Substitutions in a minibinder against holo-[acyl-carrier-protein] synthase

The target is holo-[acyl-carrier-protein] synthase from a Clostridiales bacterium.

Target sequence: MRVGIDAVEIERIEKLYKKEGHNFLNRVFTKKEKEILIELEKVNSKQLYSKIAGKYAVKEAVYKALGDGIPYNRIETLNYNDGKPYVKIYSNDNIEIDKYDINVSITHDKVSAIAIVIIEERG

Starting binder, the first parent: MSEVEKLAKEIKEEIKEVKNKEFAKSVEKALKDIKEMEGKYSKELIVKALEELEEILEEQLKKENQ

Folding the sequences together gives this model.
């Protein structure tokens, strides 16, 4: 069992997104994450950077828990219907890597997001 | 002693009691990362992260000390 923690400033996310636009999304996020973020931008852009910061913090936390070798656009954070986040990791062939049990917590204050992940390898 | 320093000290002591060596190293690194966030992020955020880390650590200790 491994633990990873990271925090991300929302303003830094805003600056990155304004500078790079959808190129930032393509580099960092999975297809499903990008679709969610692009739709959010259309309907509630005030929450966009906070949502991006949370998802980005999770990718950083996973990197800290597992080490290098997993591109950020292979680490996916989505939400259950009740709003609770969950994480999946994909191979370079876009096949879900199912050997990990991942628990995640995402918290925001006014200016930052923090993510904590607990990762267990099955078997 | 600040709340941050007090929580960090308590976590360091509890890490010593953990039997799972890989978990202990992972928590120690997470604690170091949180401590490096001081001065960059709010005290409220840092305290919350430390409290969550301690909760994770105490749950593991409970499992180990059946």
């Amino acid at each position: 069992m491994r633990v990873g923690i990271d925090a991300v400033e929302i303003e830094r996310i805003e600056k990155l997104y304004k500078k790079e636009g959808h190129n930032f999304l393509n580099r960092v996020f999975t297809k499903k994450e990008k679709e969610i973020l692009i739709e959010l931008e259309k309907v509630n852009s005030k929450q966009l950077y906070s949502k991006i910061a949370g998802k980005y913090a999770v990718k950083e936390a996973v990197y800290k828990a597992l080490g290098d070798g997993i591109p950020y656009n292979r680490i996916e954070t989505l939400n259950y219907n009740d709003g609770k986040p969950y994480v999946k990791i994909y191979s370079n062939d876009n096949i879900e890597i199912d050997k990990y049990d991942i628990n995640v917590s995402i918290t925001h204050d006014k200016v930052s997001a923090i993510a904590i992940v607990i990762i267990e390898e099955r078997g | 002693m600040s709340e941050v320093e007090k929580l960090a000290k308590e976590i360091k002591e509890e890490i010593k009691e953990v039997k799972n060596k890989e978990f202990a190293k992972s928590v120690e690194k997470a604690l170091k990362d949180i401590k490096e966030m001081e001065g960059k992020y709010s005290k409220e955020l840092i305290v919350k992260a430390l409290e969550e880390l301690e909760e994770i650590l105490e749950e593991q200790l409970k499992k180990e000390n059946q």

All structures and binding effects here are computed predictions, not experimental findings.

Q: Are glutamate in place of the binder's Ser42 and isoleucine in place of Ala49 likely to make it stickier?

A: No, likely less sticky, with no reliable pose. Ser42, in a loop, hydrogen-bonds to target Asp109, which glutamate could repel. Isoleucine might also crowd target Ile114 and Ile116, which Ala49 grazes.

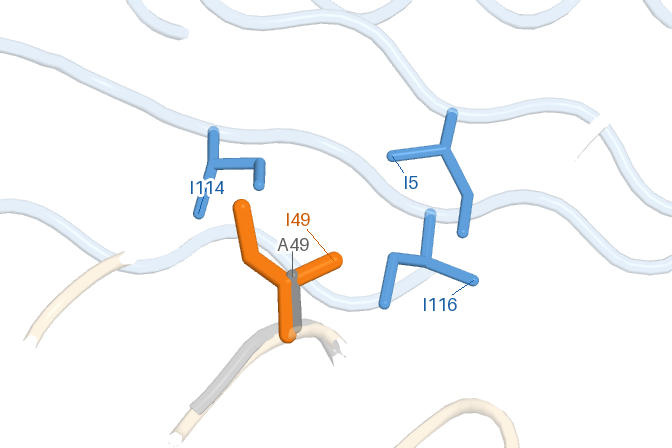
Isoleucine in place of Ala49, overlaid on the parent's pose near target Ile114 and Ile116 (old side chain gray, new orange, target blue). Here and below, any dashes link polar atoms that lie close in one sampled model; the text counts only contacts that most of the models share.

Q: Is threonine in place of Met37 favourable for binding?

A: No, it is predicted to be unfavourable, and the pose becomes uncertain. From helix 2, Met37 lies against target Ile5, Asp6, Ala7 and Ile114. Shorter, more polar threonine probably cannot cover this largely nonpolar patch.

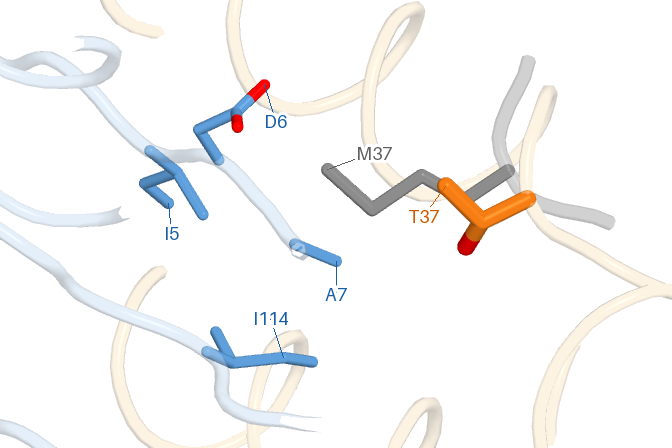
Threonine in place of Met37, with target Ile5, Asp6, Ala7 and Ile114.

Q: What happens with phenylalanine in place of Leu45 and histidine in place of Lys48?

A: Predicted binding stays put, so the parent remains. On helix 3, Phe45 extends leucine's contact with target Ile114 to Asp109, Ser112 and Ala113, while His48 adds a hydrogen bond to the existing packing against target Thr107. Extra contacts need not bring a gain.

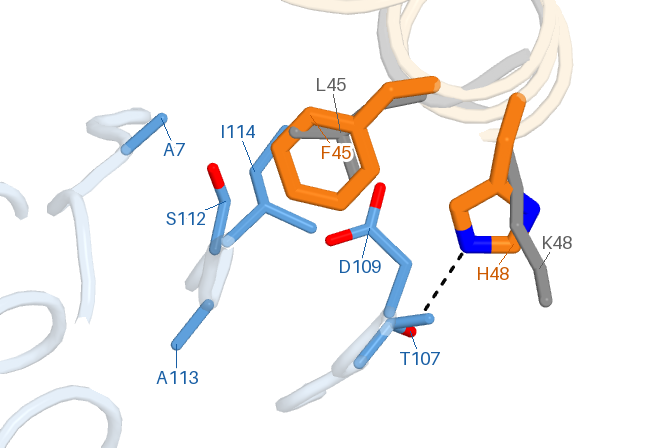
Phenylalanine in place of Leu45 and histidine in place of Lys48, with target Thr107, Ser112 and Ile114.

Q: Is the binder likely to be stickier with lysine in place of Tyr41, alanine in place of Ser42 and Leu53, and glutamine in place of Leu45?

A: No, likely less sticky, and it has no dependable placement. Tyr41 packs against target Ala7, Glu9 and Ser112 and hydrogen-bonds to Ala7's backbone. Removing that ring, Ser42's hydroxyl or either leucine could be responsible.

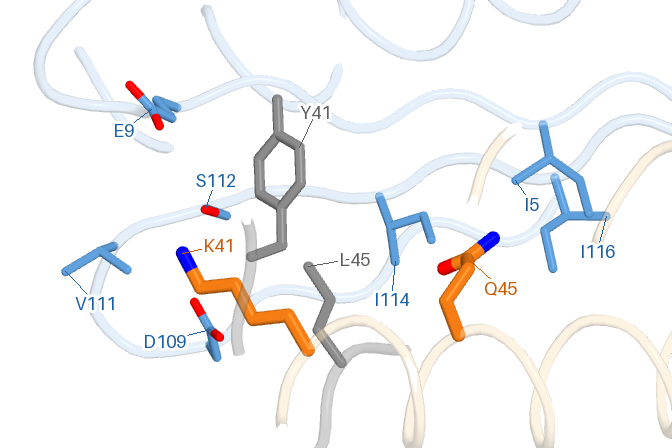
Glutamine in place of Leu45 and lysine in place of Tyr41, overlaid on the parent's pose near target Glu9 and Ile114.

Q: Would tyrosine in place of Phe23 and leucine in place of Tyr41 be favourable?

A: No, the prediction is unfavourable, with no settled pose. The ring touching target Met1 gains a polar hydroxyl, while position 41 loses its own. Their effects cannot be separated.

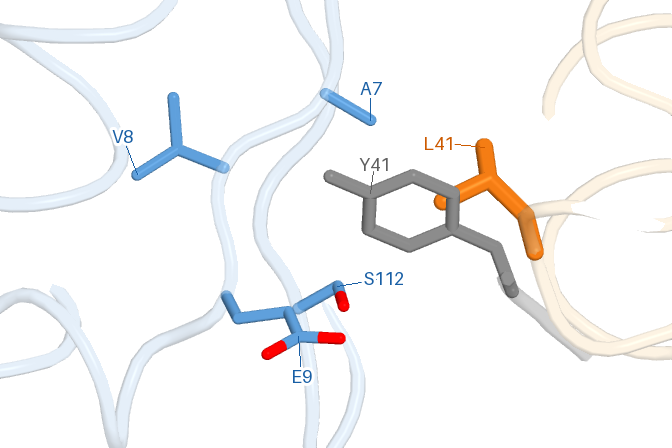
Leucine in place of Tyr41, with target Ala7, Glu9 and Ser112.

Q: What follows from lysine in place of Ser26 and tryptophan in place of Ala30?

A: Predicted binding decreases, and the pose is unresolved. Ser26 touches target Arg2 and hydrogen-bonds to Val3's backbone, while Ala30 skims target Val3 and Ile5. Helix 2 may sit too close for such large replacements.

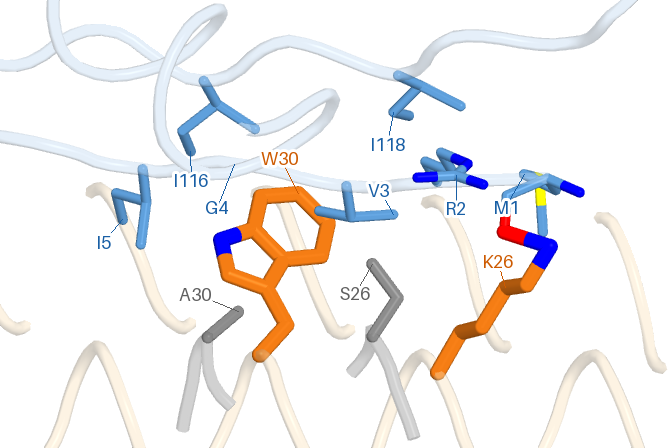
Tryptophan in place of Ala30 and lysine in place of Ser26, with target Arg2, Val3 and Ile5.

Q: Are isoleucine in place of Glu22 and Leu45, phenylalanine in place of Ala30 and glutamate in place of Met37 likely to add stickiness?

A: No, the variant is likely less sticky and lacks a convincing pose. Glu22's salt bridge to target Arg2 goes, and both bulk and charge arrive beside target Ile5, a plausibly poor fit.

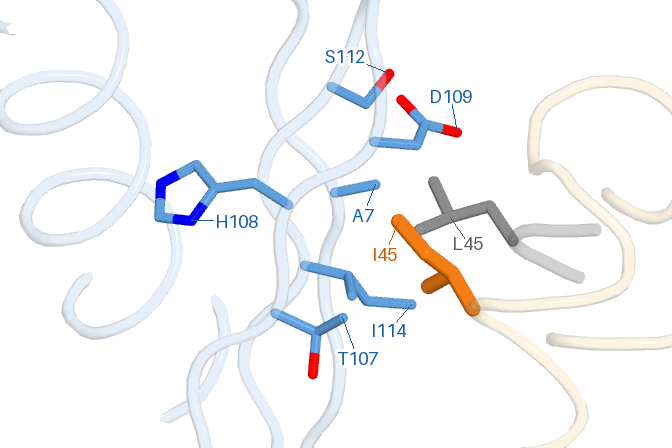
Isoleucine in place of Leu45, with target Thr107, Ser112 and Ile114.

Q: Are lysine in place of Glu22 and arginine in place of Gln60 favourable?

A: Yes, strongly favourable in the prediction, and this becomes the parent. Gln60 only touches target Met1. Arg60 keeps that contact, forms salt bridges with target Asp101 and Glu120, and hydrogen-bonds to Asn103 and Asp101's backbone. Lys22 gives up the bridge to target Arg2, and binder Leu53 settles against target Ile116. Arginine's match to the acidic patch is an attractive explanation, though neither substitution is tested alone.

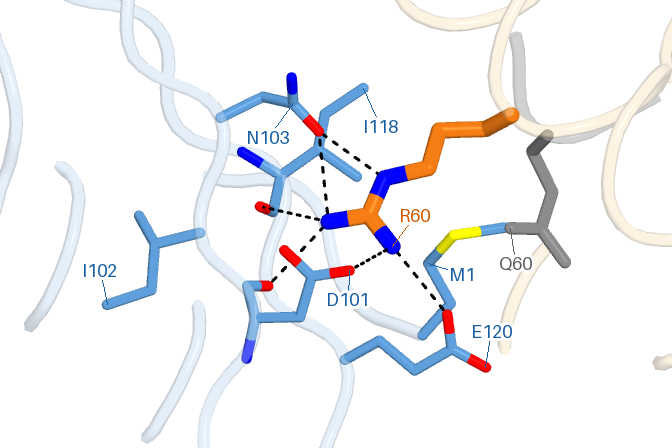
Arginine in place of Gln60, with the old binder overlaid on the new pose near target Asp101, Asn103 and Glu120.

Q: What happens with isoleucine in place of Tyr41, tyrosine in place of Ser42, leucine in place of Glu52 and aspartate in place of Arg60?

A: Predicted binding drops sharply, leaving no trustworthy pose. Asp60 would face the target's acidic patch with a like charge. The hydrogen bonds from Glu52 to target Ser105 and from Ser42 to target Asp109 are also at stake.

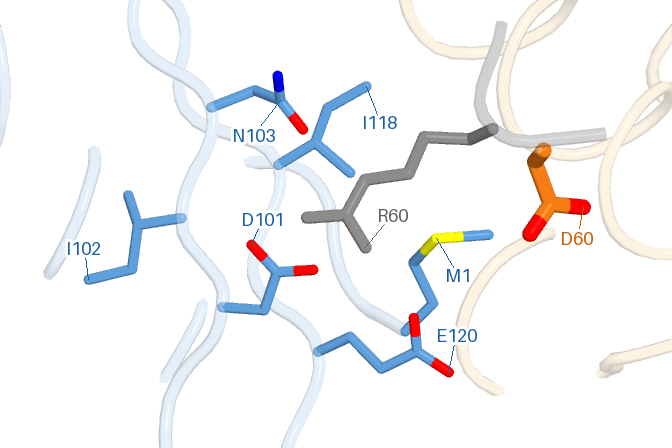
Aspartate in place of Arg60, overlaid on the parent's pose near target Asp101 and Glu120.

Q: Are alanine in place of Leu45 and glutamine in place of Glu52 likely to make the binder stickier?

A: No, likely far less sticky, with its placement unclear. Leu45 now nestles among target Thr107, His108, Asp109, Ser112 and Ile114, where alanine would probably leave a gap. Neutral glutamine may also bond less well to target Ser105.

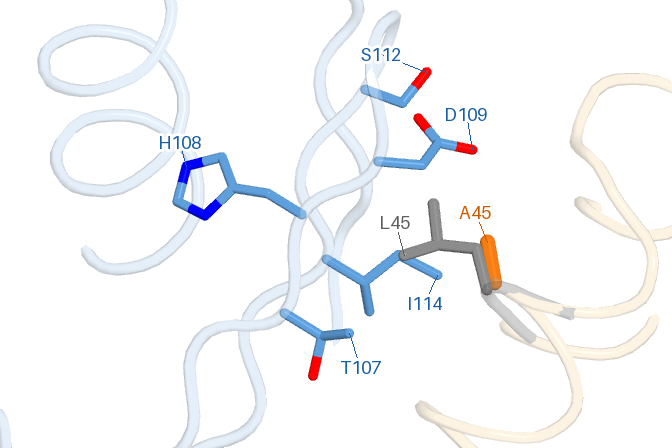
Alanine in place of Leu45, overlaid on the parent's pose near target Thr107, Ser112 and Ile114.

Q: Is alanine in place of Asp33 favourable?

A: Yes, it is predicted to be favourable and is carried forward. The salt bridge to target Lys64 disappears, Ala33 brushes target Ile5, and binder Lys29 comes to rest on target Val3. A small, uncharged, helix-favouring residue may suit this nonpolar strand better.

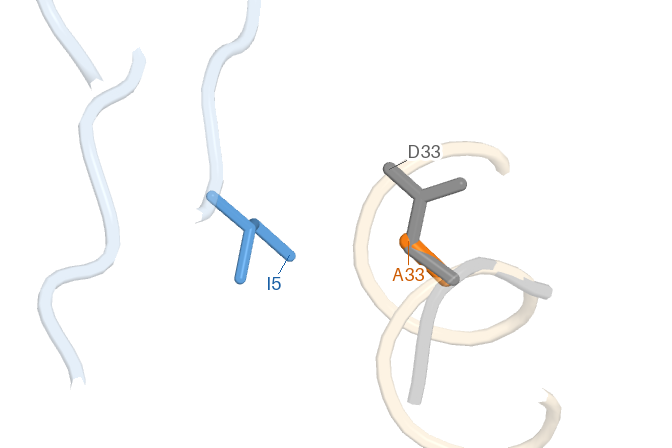
Alanine in place of Asp33, with the old binder overlaid on the new pose near target Ile5.

Q: What follows from threonine in place of Glu44, valine in place of Leu53, glutamine in place of Glu55 and lysine in place of Arg60?

A: Predicted binding holds roughly level, and the parent stays. Val53 still meets target Ile116, and Lys60 preserves the salt bridge to target Glu120, so these conservative swaps seem tolerated. Thr44 removes a like charge near target Asp109, binder Asn20 gains a hydrogen bond to Glu120, and position 55 remains out of contact.

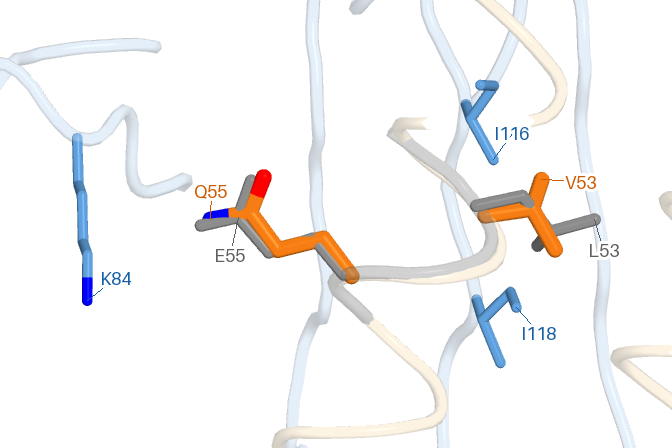
Valine in place of Leu53 and glutamine in place of Glu55, with target Lys84, Ile116 and Ile118.

Q: Is stickiness likely to rise with phenylalanine in place of Asn20, tyrosine in place of Phe23, leucine in place of Glu52 and glutamate in place of Leu53?

A: No, it likely falls steeply, and no clear pose emerges. Leu52 cannot hydrogen-bond to target Ser105, Glu53 would press a charge against target Ile116, and Tyr23 brings a hydroxyl toward target Ile118. Any of the four substitutions may contribute.

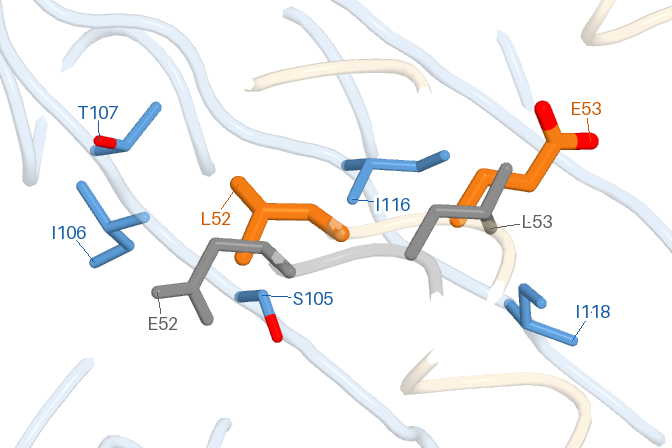
Leucine in place of Glu52 and glutamate in place of Leu53, with target Ser105 and Ile116.

Q: Are arginine in place of Lys22, lysine in place of Ala49, leucine in place of Glu52 and alanine in place of Ile56 favourable?

A: No, they are predicted to be very unfavourable, with the pose in doubt. Lys49 could crowd target Ile114, alanine shortens the side chain resting on target Asn103, and the bond to target Ser105 is again impossible.

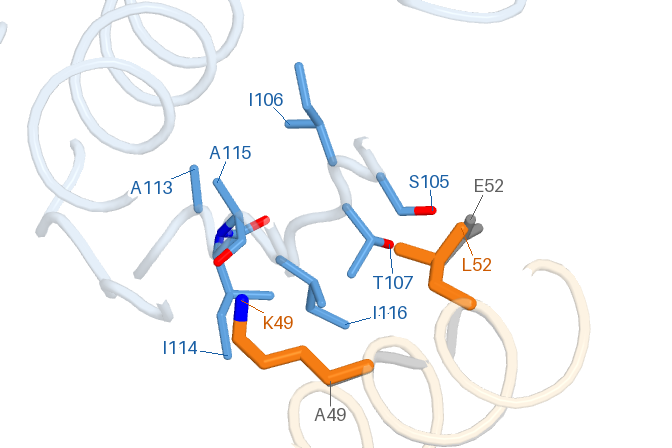
Leucine in place of Glu52 and lysine in place of Ala49, overlaid on the parent's pose near target Ser105 and Ile114.

Q: What happens with valine in place of both Ser26 and Tyr41?

A: Predicted binding barely moves, so neither is kept. Val26 packs more closely against target Met1, Arg2 and Val3, and Met37 gains target Asp6 and Ala7. Perhaps offsetting this, Val41 only skims the target, Glu52 loses its bond to target Ser105, and Glu59 its salt bridge to target Lys84.

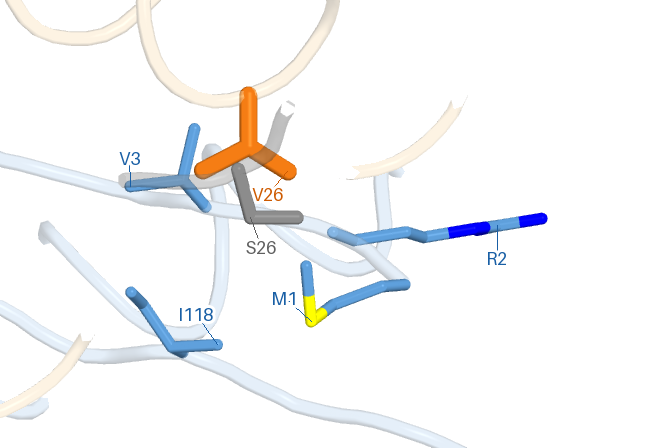
Valine in place of Ser26, with target Met1, Arg2 and Val3.

Q: Is leucine in place of Asn20 likely to make the binder stickier?

A: No, likely much less sticky. Asn20, in a loop, only grazes target Met1 and Glu120, and leucine still grazes Glu120. The contacts do not explain the loss, though asparagine may help shape the loop.

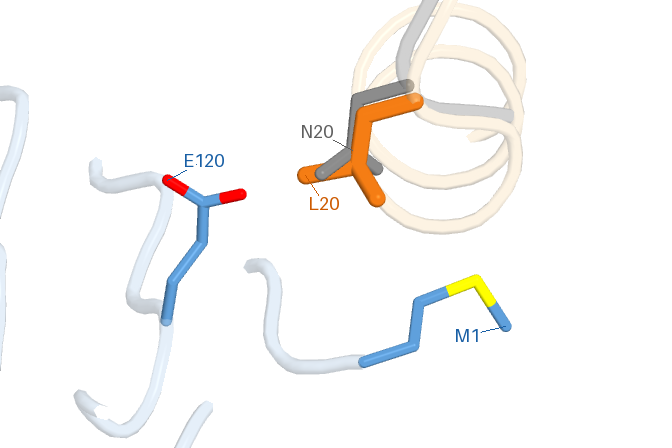
Leucine in place of Asn20, with target Met1 and Glu120.

Q: Are leucine in place of Tyr41 and phenylalanine in place of Leu45 favourable?

A: No, the prediction is strongly unfavourable and yields no firm pose. Both positions touch target Ser112 in the parent. Phe45 is tolerated in an earlier variant that retains Tyr41, so the trouble may depend on its surroundings.

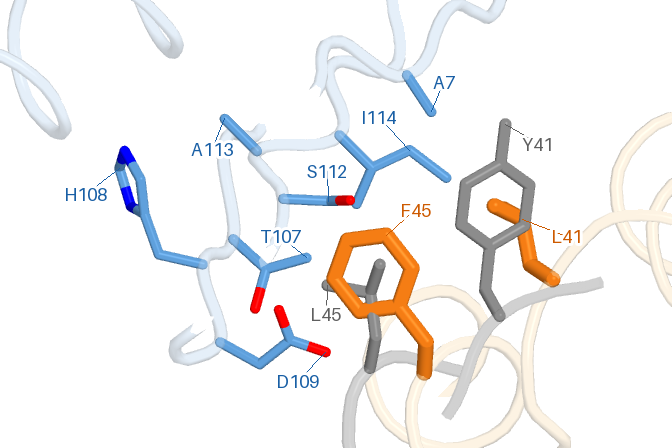
Phenylalanine in place of Leu45 and leucine in place of Tyr41, with target Ala7, Ser112 and Ile114.

Q: What follows from leucine in place of Tyr41, glutamate in place of Lys43, aspartate in place of Glu52 and arginine in place of Glu58?

A: Predicted binding increases, and all four are kept. Leu41 retains target Ala7 but leaves Ser112. Shorter Asp52 keeps the hydrogen bond to target Ser105 while leaving Thr107, and positions 43 and 58 make no lasting contact. Binder Ala33 and Ile34 now pack against target Ile5 and Ile116 respectively, as Lys22 leaves target Met1. Closer nonpolar packing may explain the gain, but no single substitution can be credited.

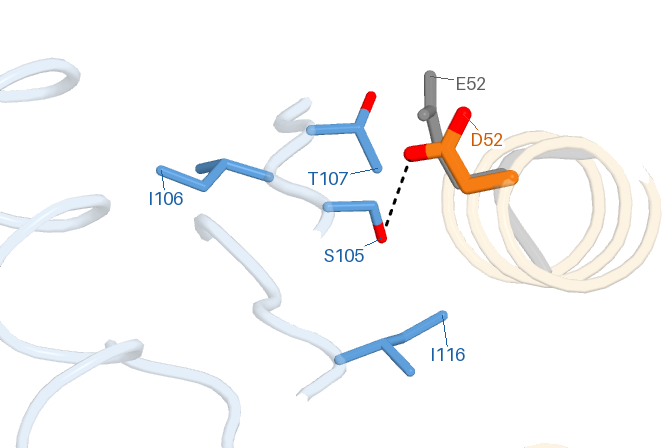
Aspartate in place of Glu52, with target Ser105 and Thr107.

This variant is the best overall, predicted with a confident interface to bind far better than the starting design. It carries Lys22, Ala33, Leu41, Glu43, Asp52, Arg58 and Arg60.

Final sequence: MSEVEKLAKEIKEEIKEVKNKKFAKSVEKALKAIKEMEGKLSEELIVKALEDLEEILRERLKKENQ

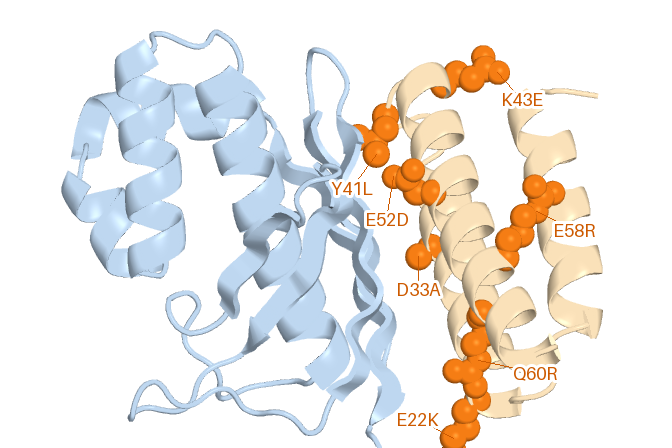
The final complex, target pale blue and binder pale orange, with side chains that differ from the start as orange spheres.

The predictions favour nonpolar cover for the target's strands: small alanines at binder positions 30, 33 and 49, with Ile34, Met37, Leu45 and Leu53 over target Ile5, Ile114 and Ile116, and Phe23 against Ile118. Position 41, beside target Ala7, accepts leucine or valine in some combinations.

Around that core, they favour a positive residue at binder position 60 for target Glu120, an acidic hydrogen-bond acceptor at 52 for target Ser105, serine at 42 for target Asp109, and glutamate at 59 for target Lys84.

The clearest substitutions to avoid are threonine at 37 and leucine at 20, each predicted to harm binding alone. Bulk at 30 or 49, charge in the nonpolar core, alanine at 45, leucine at 52 and aspartate at 60 also look unfavourable, though each appears only alongside other substitutions.